Target: DUF4019 domain-containing protein from a Myxococcales bacterium.

Target sequence: MGSPSKLSPWSLCLILACSSCSASPPRHHPADAAAREWLALLDARRYGETWTEGSEQLRLGVSQEGWARALKGVHAESGAFEHRELHAIREMNRVRNLLEPGEFVIVQYESQYQKLPGVETLVLHHEGDAWRVSGYRVEPKMPWD

Starting minibinder: MKKEEKKELKETKKLVEEEVEKAAKEWEKDIKSPEALSFGNFLLIFRGIREKIENNPNLTEEQKKRYLKIGFDLLKEKFDKYIIQ

The two are predicted to dock like this:
Amino acid sequence: MGSPSKLSPWSLCLILACSSCSASPPRHHPADAAAREWLALLDARRYGETWTEGSEQLRLGVSQEGWARALKGVHAESGAFEHRELHAIREMNRVRNLLEPGEFVIVQYESQYQKLPGVETLVLHHEGDAWRVSGYRVEPKMPWD
Amino acid sequence: MKKEEKKELKETKKLVEEEVEKAAKEWEKDIKSPEALSFGNFLLIFRGIREKIENNPNLTEEQKKRYLKIGFDLLKEKFDKYIIQ
Repeated sequence: MGSPSKLSPWSLCLILACSSCSASPPRHHPADAAAREWLALLDARRYGETWTEGSEQLRLGVSQEGWARALKGVHAESGAFEHRELHAIREMNRVRNLLEPGEFVIVQYESQYQKLPGVETLVLHHEGDAWRVSGYRVEPKMPWD
Repeated sequence: MKKEEKKELKETKKLVEEEVEKAAKEWEKDIKSPEALSFGNFLLIFRGIREKIENNPNLTEEQKKRYLKIGFDLLKEKFDKYIIQ
């Protein structure tokens, strides 16, 4: 009495069928995909490559050695990366003080690190046929309430 | 706003400005434009602000919470100006 009617008819079939049949199309922007490729370098602690693979604006704005030192310091404070979820994507024609007109996208993630939850903000610039990271920032997600 | 709140804002603003200026000086050889400081350094600058607040023996635990919130909001406002227009 209890086992067949509670477990078989609705919970297993309904859950699997609903998940499979109602799967949404992937929500992604080319800049999100590019950001995630760049972030894979960062998560692997390949800091010099995050500069090399950045936009020209990034490379003109900061030295490779300084960039790597800053990110190493960020990871010392945050601990290892664990998980991120896309929070927001915003398209822009320009970003303040980054000067040249162009296609920009701001991508934000809610992220978890070993020592803290954070919000990652990336600015990506469309260069040629690719989206390149022009800026990266981590804010700690603080329990203000 | 009470005089206490205005004092806390003034003191925290001075601390934030001092920590940002210290970071700018420390990274002077590597930072080639002002907006580059706003990328990559938020967490490190905020750590400095937090350490100064948490180690201040003249603040109660309740004051430390208020100062931390004010400091975070001020630093975020400063850095957001380099991105959002």

Every structure and binding effect described here was computed, not measured.

## Step 1: F39Y/F42K/R50K

Predicted affinity after F39Y/F42K/R50K fell sharply relative to the starting design, which remained the baseline. Binder F39 had rested on target V123, G135 and Y136, F42 had lain across target R137, E139 and P140, and R50 had formed a salt bridge with target E77. The variant could not be placed reliably. A lysine near target R137 may have been unwelcome, but no swap was tested alone.

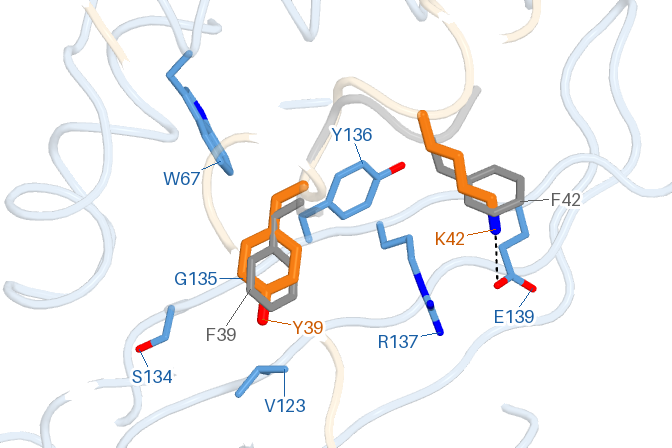
F39Y and F42K with target V123 and S134 to R137, showing old side chains in gray, new ones in orange and target residues in blue. Throughout, dashed lines are the polar contacts of just the one model drawn; only those that persist from model to model count as bonds in the text.

## Step 2: E35L/F42I/Y82F

E35L/F42I/Y82F seemed strongly unfavorable to predicted binding and was dropped. In the binder's third helix, I42 kept target R137 and E139 but missed P140, perhaps lacking the ring's reach. L35 retained target L98 but not N97, and position 82 stayed peripheral. The bridge from binder R50 to target E77 also disappeared.

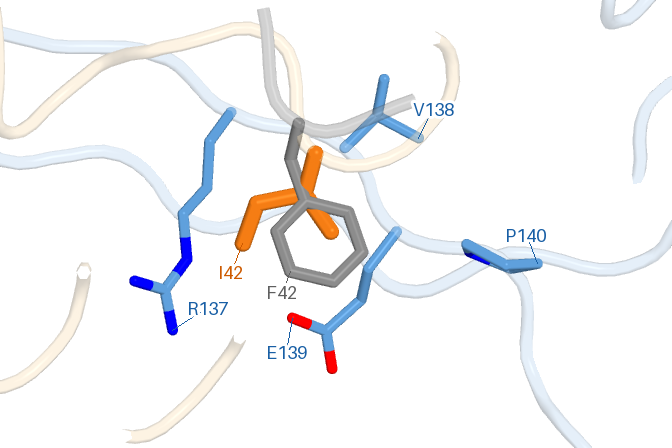
F42I beside target R137, V138, E139 and P140.

## Step 3: I31K/K32Y/E35K

With I31K/K32Y/E35K, the binder was predicted to grip much worse, so the baseline stood. Binder K32, in the loop after the first helix, had lain against target L60 and G61 and bonded backbone to backbone with G61. Neither Y32 nor K31 held a steady contact, while K35 kept target N97. Binder D30 also lost its backbone bond to target S63, suggesting that this stretch had come loose.

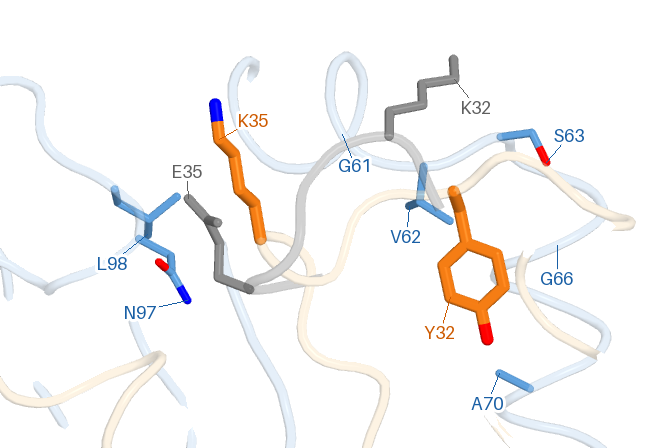
K32Y and E35K with target G61, V62, S63, N97 and L98.

## Step 4: L43V/K69L/K81H

Modelled affinity dropped steeply following L43V/K69L/K81H, and the swaps were discarded. Binder L43 had spanned target E77 and P140, whereas the shorter valine met only V138, possibly leaving the site underfilled. In the fourth helix, L69 traded target W144 for M142, its neighbor L68 also left W144, and H81 lost the backbone hydrogen bond between position 81 and target R96.

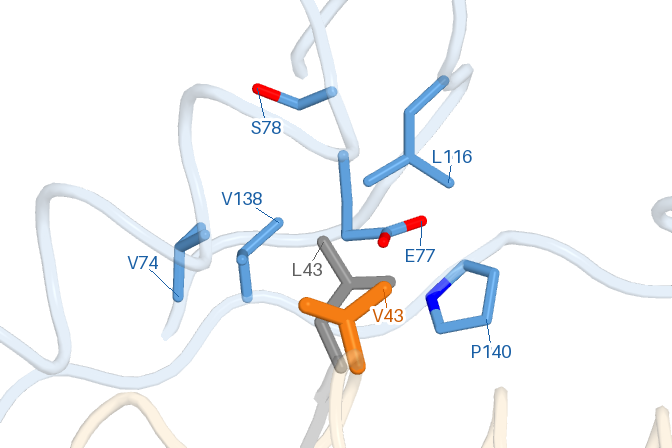
L43V among target V74, E77, L116, V138 and P140.

## Step 5: E35L/F72M/I83K

Placed in the baseline, E35L/F72M/I83K appeared unfavorable to computed binding and was not kept. Binder I83 had sat on nonpolar target I106 and V123. Lysine kept V123 but brought its positive charge near target R137, a plausible source of repulsion. M72 held target P140 and W144 without M142, and L35 only grazed the target.

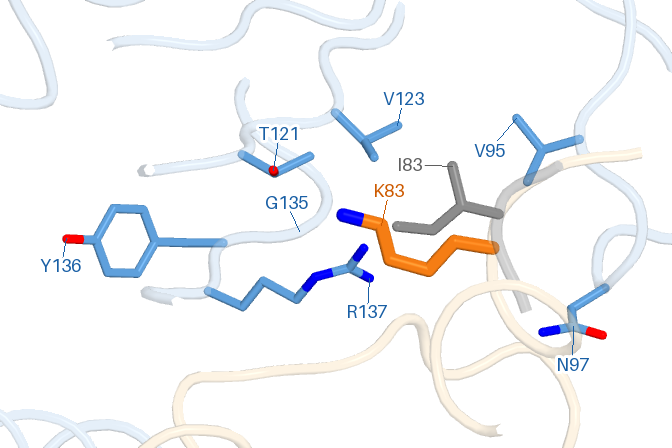
I83K near target V123, G135, Y136 and R137.

## Step 6: E35L/F72S/Q85W

The predicted grip weakened with E35L/F72S/Q85W, leaving the baseline unchanged. Binder F72 had covered target P140, M142 and W144; the small serine only brushed the last two. Terminal W85 made less contact with target R96 than glutamine had, despite its bulk, and L35 touched target L98. Lost packing may explain the decline.

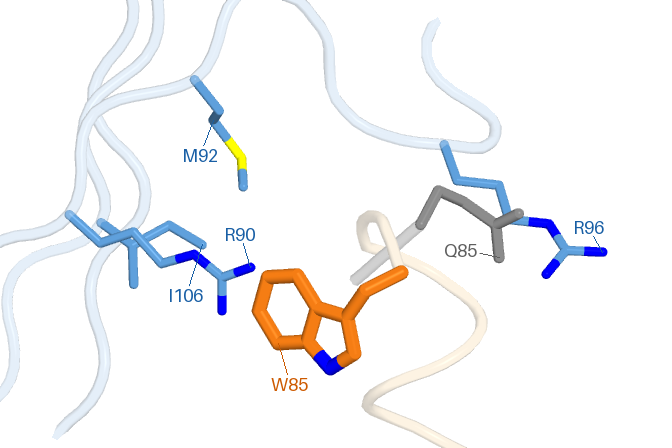
Q85W with target R90, M92, R96 and I106.

## Step 7: D30Y/K69D/D80T

Against the baseline, expected affinity decreased after D30Y/K69D/D80T, which was set aside. Binder D30 had made a side-chain hydrogen bond to target S63 and a salt bridge to target R69. Tyrosine kept the backbone bond to S63 and lay on target E65, G66 and R69, but could not pair charges. T80 likewise reduced a salt bridge with target R137 to a hydrogen bond. Binder D69 hardly reached target W144, and the pose moved.

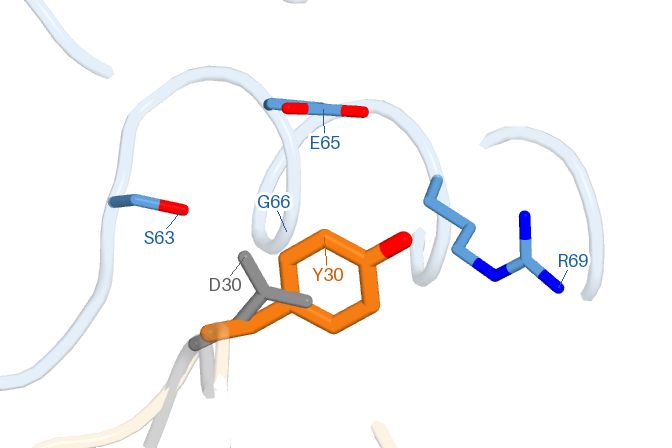
D30Y against target S63, E65, G66 and R69.

## Step 8: S33K/F42R/L44I

S33K/F42R/L44I looked highly unfavorable to predicted binding and went no further. Binder S33 had only skimmed target G61, while L44 had rested on target G73 and V74. No dependable pose emerged, so the new contacts were unknown. As in step 1, a positive side chain had replaced the ring next to target R137, making repulsion one possible cause.

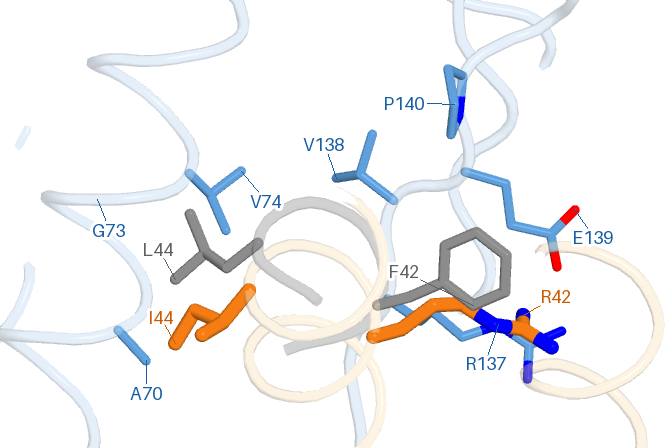
L44I and F42R, with the variant laid onto the baseline pose, near target G73, V74 and R137 to P140.

## Step 9: E35I/F42P/F72Y

Carrying E35I/F42P/F72Y, the binder was modelled to hold less well, and the baseline stayed. Y72 preserved the ring's packing and added a hydrogen bond to the backbone of target P140. However, P42 lost contact with P140, and binder G40 lost its backbone bond to target Y136. Proline, which lacks an amide hydrogen, may have altered the local backbone. In the shifted pose, I35 met target Q57, L60 and L99.

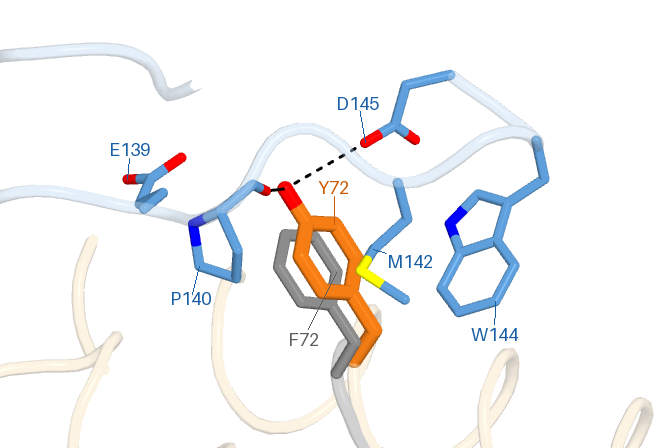
F72Y with target P140, M142 and W144.

## Step 10: L43F/I84F/Q85N

Predicted affinity increased following L43F/I84F/Q85N, and this variant became the baseline. Binder F43 kept target E77 and P140 and extended to V74 and L116. Near the binder's end, F84 settled on target R90 and I106, where isoleucine had made only glancing contact, while N85 drew back from target R96. Binder S38 and F79 gained backbone hydrogen bonds with target R137. The rings probably covered nonpolar surface more fully, though their contributions were not separated.

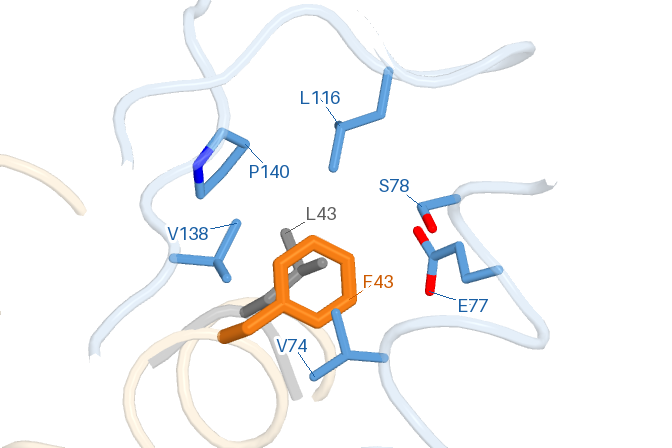
L43F among target V74, E77, L116, V138 and P140.

## Step 11: F39M/F72K/F79L

In the new baseline, F39M/F72K/F79L seemed detrimental to modelled binding and was not adopted. M39 lay along target G135 to R137, giving up V123. K72 exchanged ring packing for a hydrogen bond to the backbone of target P140 and a salt bridge with target D145. L79 scarcely touched target R137, and both binder positions 38 and 79 lost their backbone bonds to it. The contacts did not single out a cause.

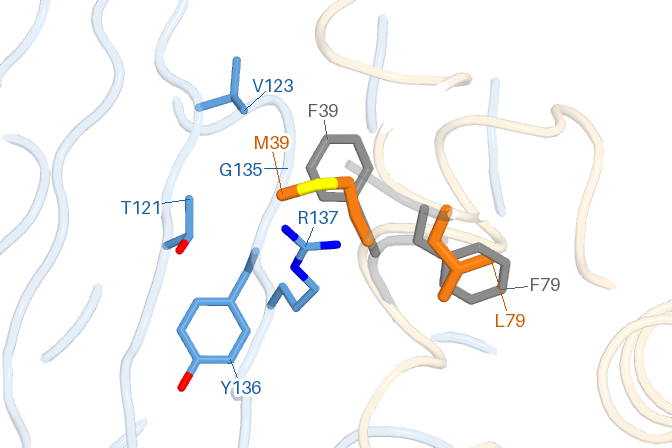
F39M and F79L with target V123, G135, Y136 and R137.

## Step 12: L68K/Y82E/N85F

With L68K/Y82E/N85F, the computed grip was far weaker, so the baseline held. Binder L68 had leaned on target W144, which lysine only grazed. E82 gained packing and a backbone hydrogen bond with target N97, while F85 stayed marginal. Binder I83 left target I106 and F84 left target R90, so the polar gain may have been outweighed by lost packing.

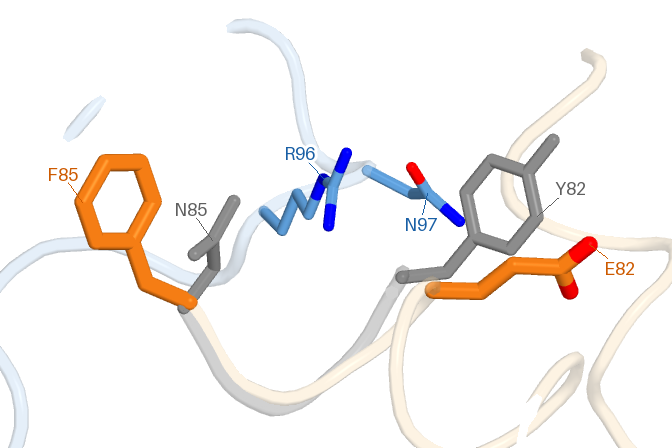
Y82E and N85F beside target R96 and N97.

## Step 13: F43Y/K65G/F79Y

Expected affinity declined after F43Y/K65G/F79Y, and none of the swaps was retained. Y43 touched the same target residues as phenylalanine, and binder position 65 remained at the edge of target W144. Backbone bonds from binder positions 38 and 79 to target R137 disappeared. A hydroxyl near nonpolar target V74 and L116 may also have been costly, although the contacts did not show this.

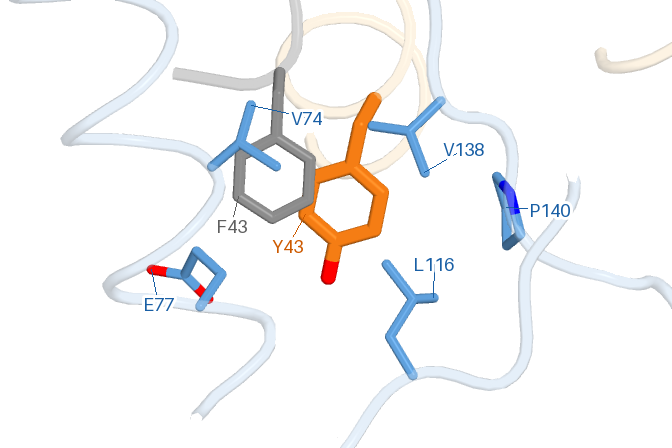
F43Y among target V74, E77, L116, V138 and P140.

## Step 14: F39T/K69E/I83Y

F39T/K69E/I83Y appeared very unfavorable to predicted binding and was rejected. Short, polar T39 left target V123, G135 and Y136 and touched only W67. Y83 exchanged target I106 and R137 for V123, while binder E69 still lay on target W144. Backbone bonds to target R137 were lost again. Threonine may have been too small for the space at position 39.

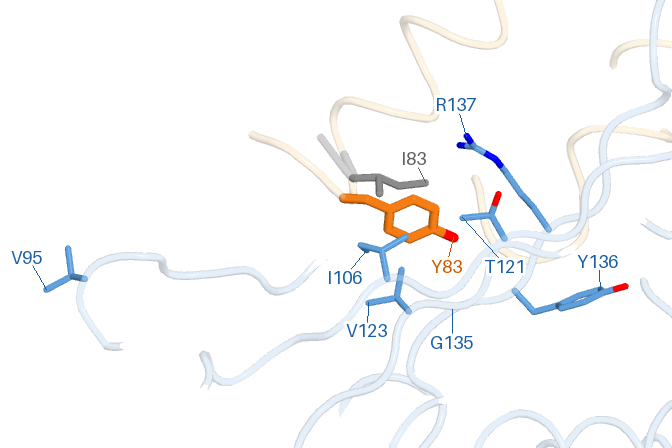
I83Y with target I106, V123 and R137.

## Step 15: F43L/R50Q/K69L

The binder was predicted to hold far less well with F43L/R50Q/K69L, and the baseline remained. No reliable pose was found. The swaps removed the ring that reached target V74 and L116 and the charge paired with target E77, and also changed binder position 69 near target W144. Since the starting design had docked with L43, that reversion alone was an unlikely explanation.

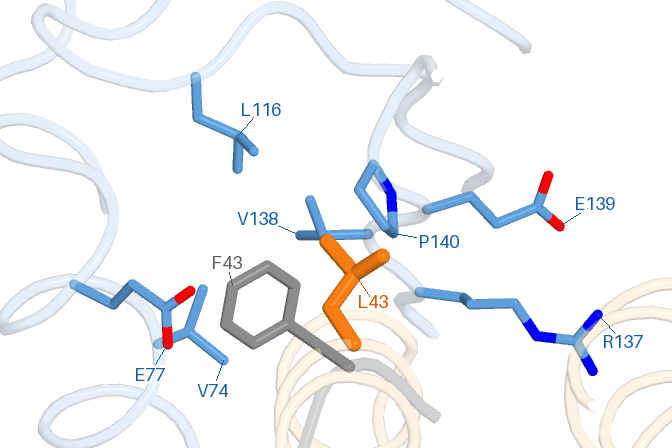
F43L, with the variant laid onto the baseline pose, near target V74, E77, L116 and P140.

## Step 16: W27D/F46E/K81W

Modelled affinity plunged following W27D/F46E/K81W, which was abandoned. Binder W27, in the first helix, had covered target G66, R69 and A70, and F46 had rested on target P140; K81 had only skirted target R96. The complex could not be modelled with confidence. Small target residues such as glycine and alanine leave flat surfaces that rings cover well, and acids were probably poor substitutes.

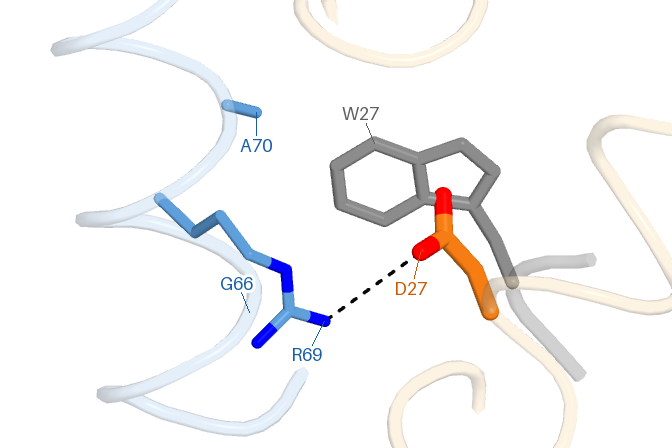
W27D with target G66, R69 and A70.

## Step 17: E35L/R50A/Y82H

E35L/R50A/Y82H seemed to harm computed binding severely and was not carried forward. None of the new side chains made lasting contact. Binder E35 and Y82 had been marginal, so the clearest direct loss was the salt bridge from R50 to target E77. Backbone bonds from binder S38 and F79 to target R137 also vanished.

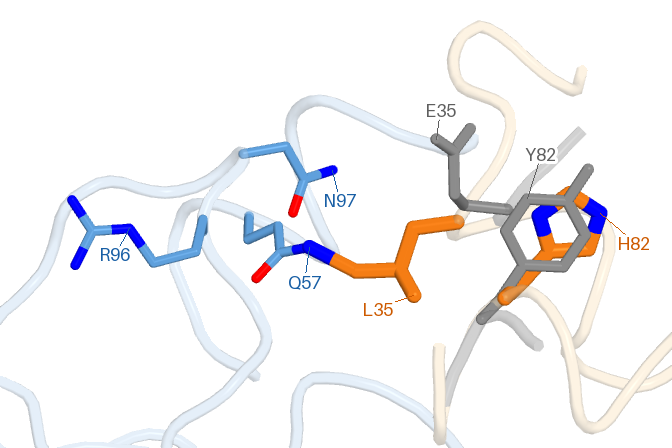
E35L and Y82H near target Q57, R96 and N97.

## Step 18: R50F/F79Y/D80R

With R50F/F79Y/D80R, the predicted grip was much poorer, and the baseline was kept. Binder F50 and R80 had no stable partners, ending the salt bridges to target E77 and R137. The binder moved: Y79 landed on target L12, and F39 left target V123, G135 and Y136. Removing one charge and reversing another may have unseated it.

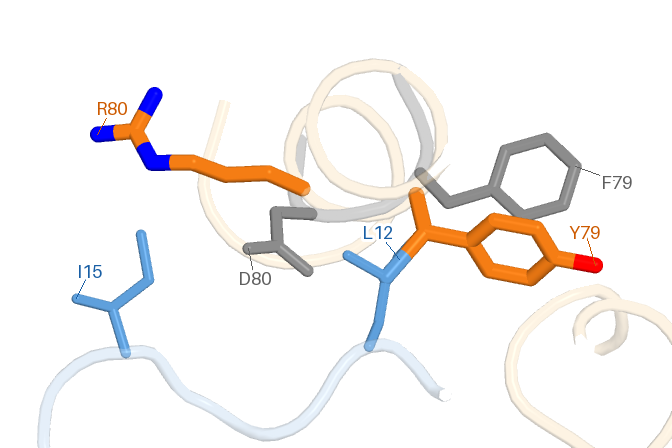
F79Y and D80R, with the old binder laid onto the new pose, near target L12 and I15.

## Step 19: S33T/F39M/F72K

Predicted affinity rose after S33T/F39M/F72K, which became the baseline. The pose shifted, and M39 moved onto target L58, G61 and V62 while bonding backbone to backbone with Y136. K72 traded packing for a hydrogen bond to the backbone of target P140, and binder F84 gained target V123. T33 had no steady contact.

Step 11 had included the same swaps at 39 and 72 with the opposite result. Keeping F79, adding T33, or both therefore made the difference, perhaps by letting the flexible methionine seat differently.

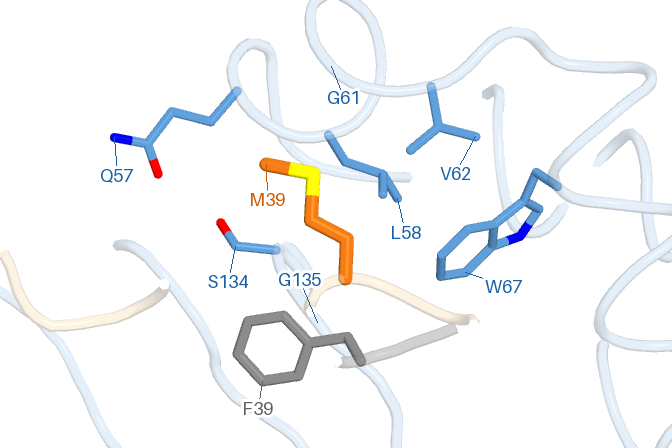
F39M with target L58, G61, V62 and W67.

## The resulting design

The best design overall came from step 19 and combined L43F/I84F/Q85N with S33T/F39M/F72K. It had a confidently modelled interface and was predicted to bind better than the start.

Final sequence: MKKEEKKELKETKKLVEEEVEKAAKEWEKDIKTPEALSMGNFFLIFRGIREKIENNPNLTEEQKKRYLKIGKDLLKEKFDKYIFN

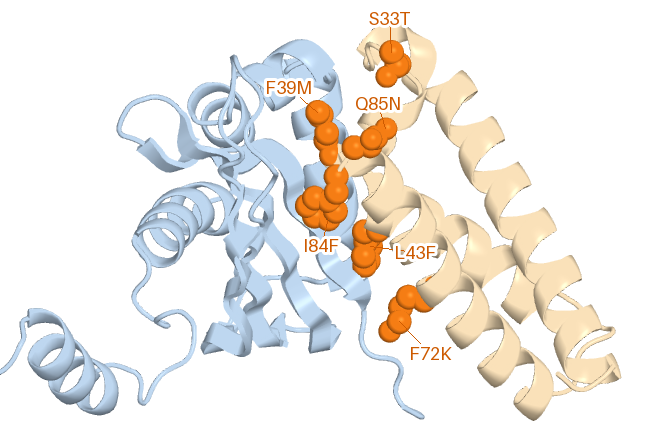
The final complex, with the target pale blue, the binder pale orange and side chains differing from the start as orange spheres.

## What the predictions favored

Because swaps came in groups, these preferences were inferences. The predictions favored broad nonpolar coverage: binder W27 over target G66 to A70, F43 among target V74, L116, V138 and P140, F42 along target R137 and E139, and F46 on target P140. Binder L68 covered target W144, while I83 and F84 together covered target I106 and V123. Position 39 accepted phenylalanine or, in the right context, methionine, and position 72 a ring or a lysine bonded to the backbone of target P140.

Complementary charges surrounded this packing: binder D30 with target R69, R47 and R50 with target E77, K76 with target E139, and D80 with target R137. The binder loop at K32 stayed bonded to the backbone of target G61.

The predictions argued against positive side chains at binder positions 42, 80 and 83 near target R137, acids in place of W27 and F46, and short side chains at 39 and 43. Every variant that replaced binder F42, R50 or F79 was predicted to bind worse, including those with the conservative R50K or F79Y.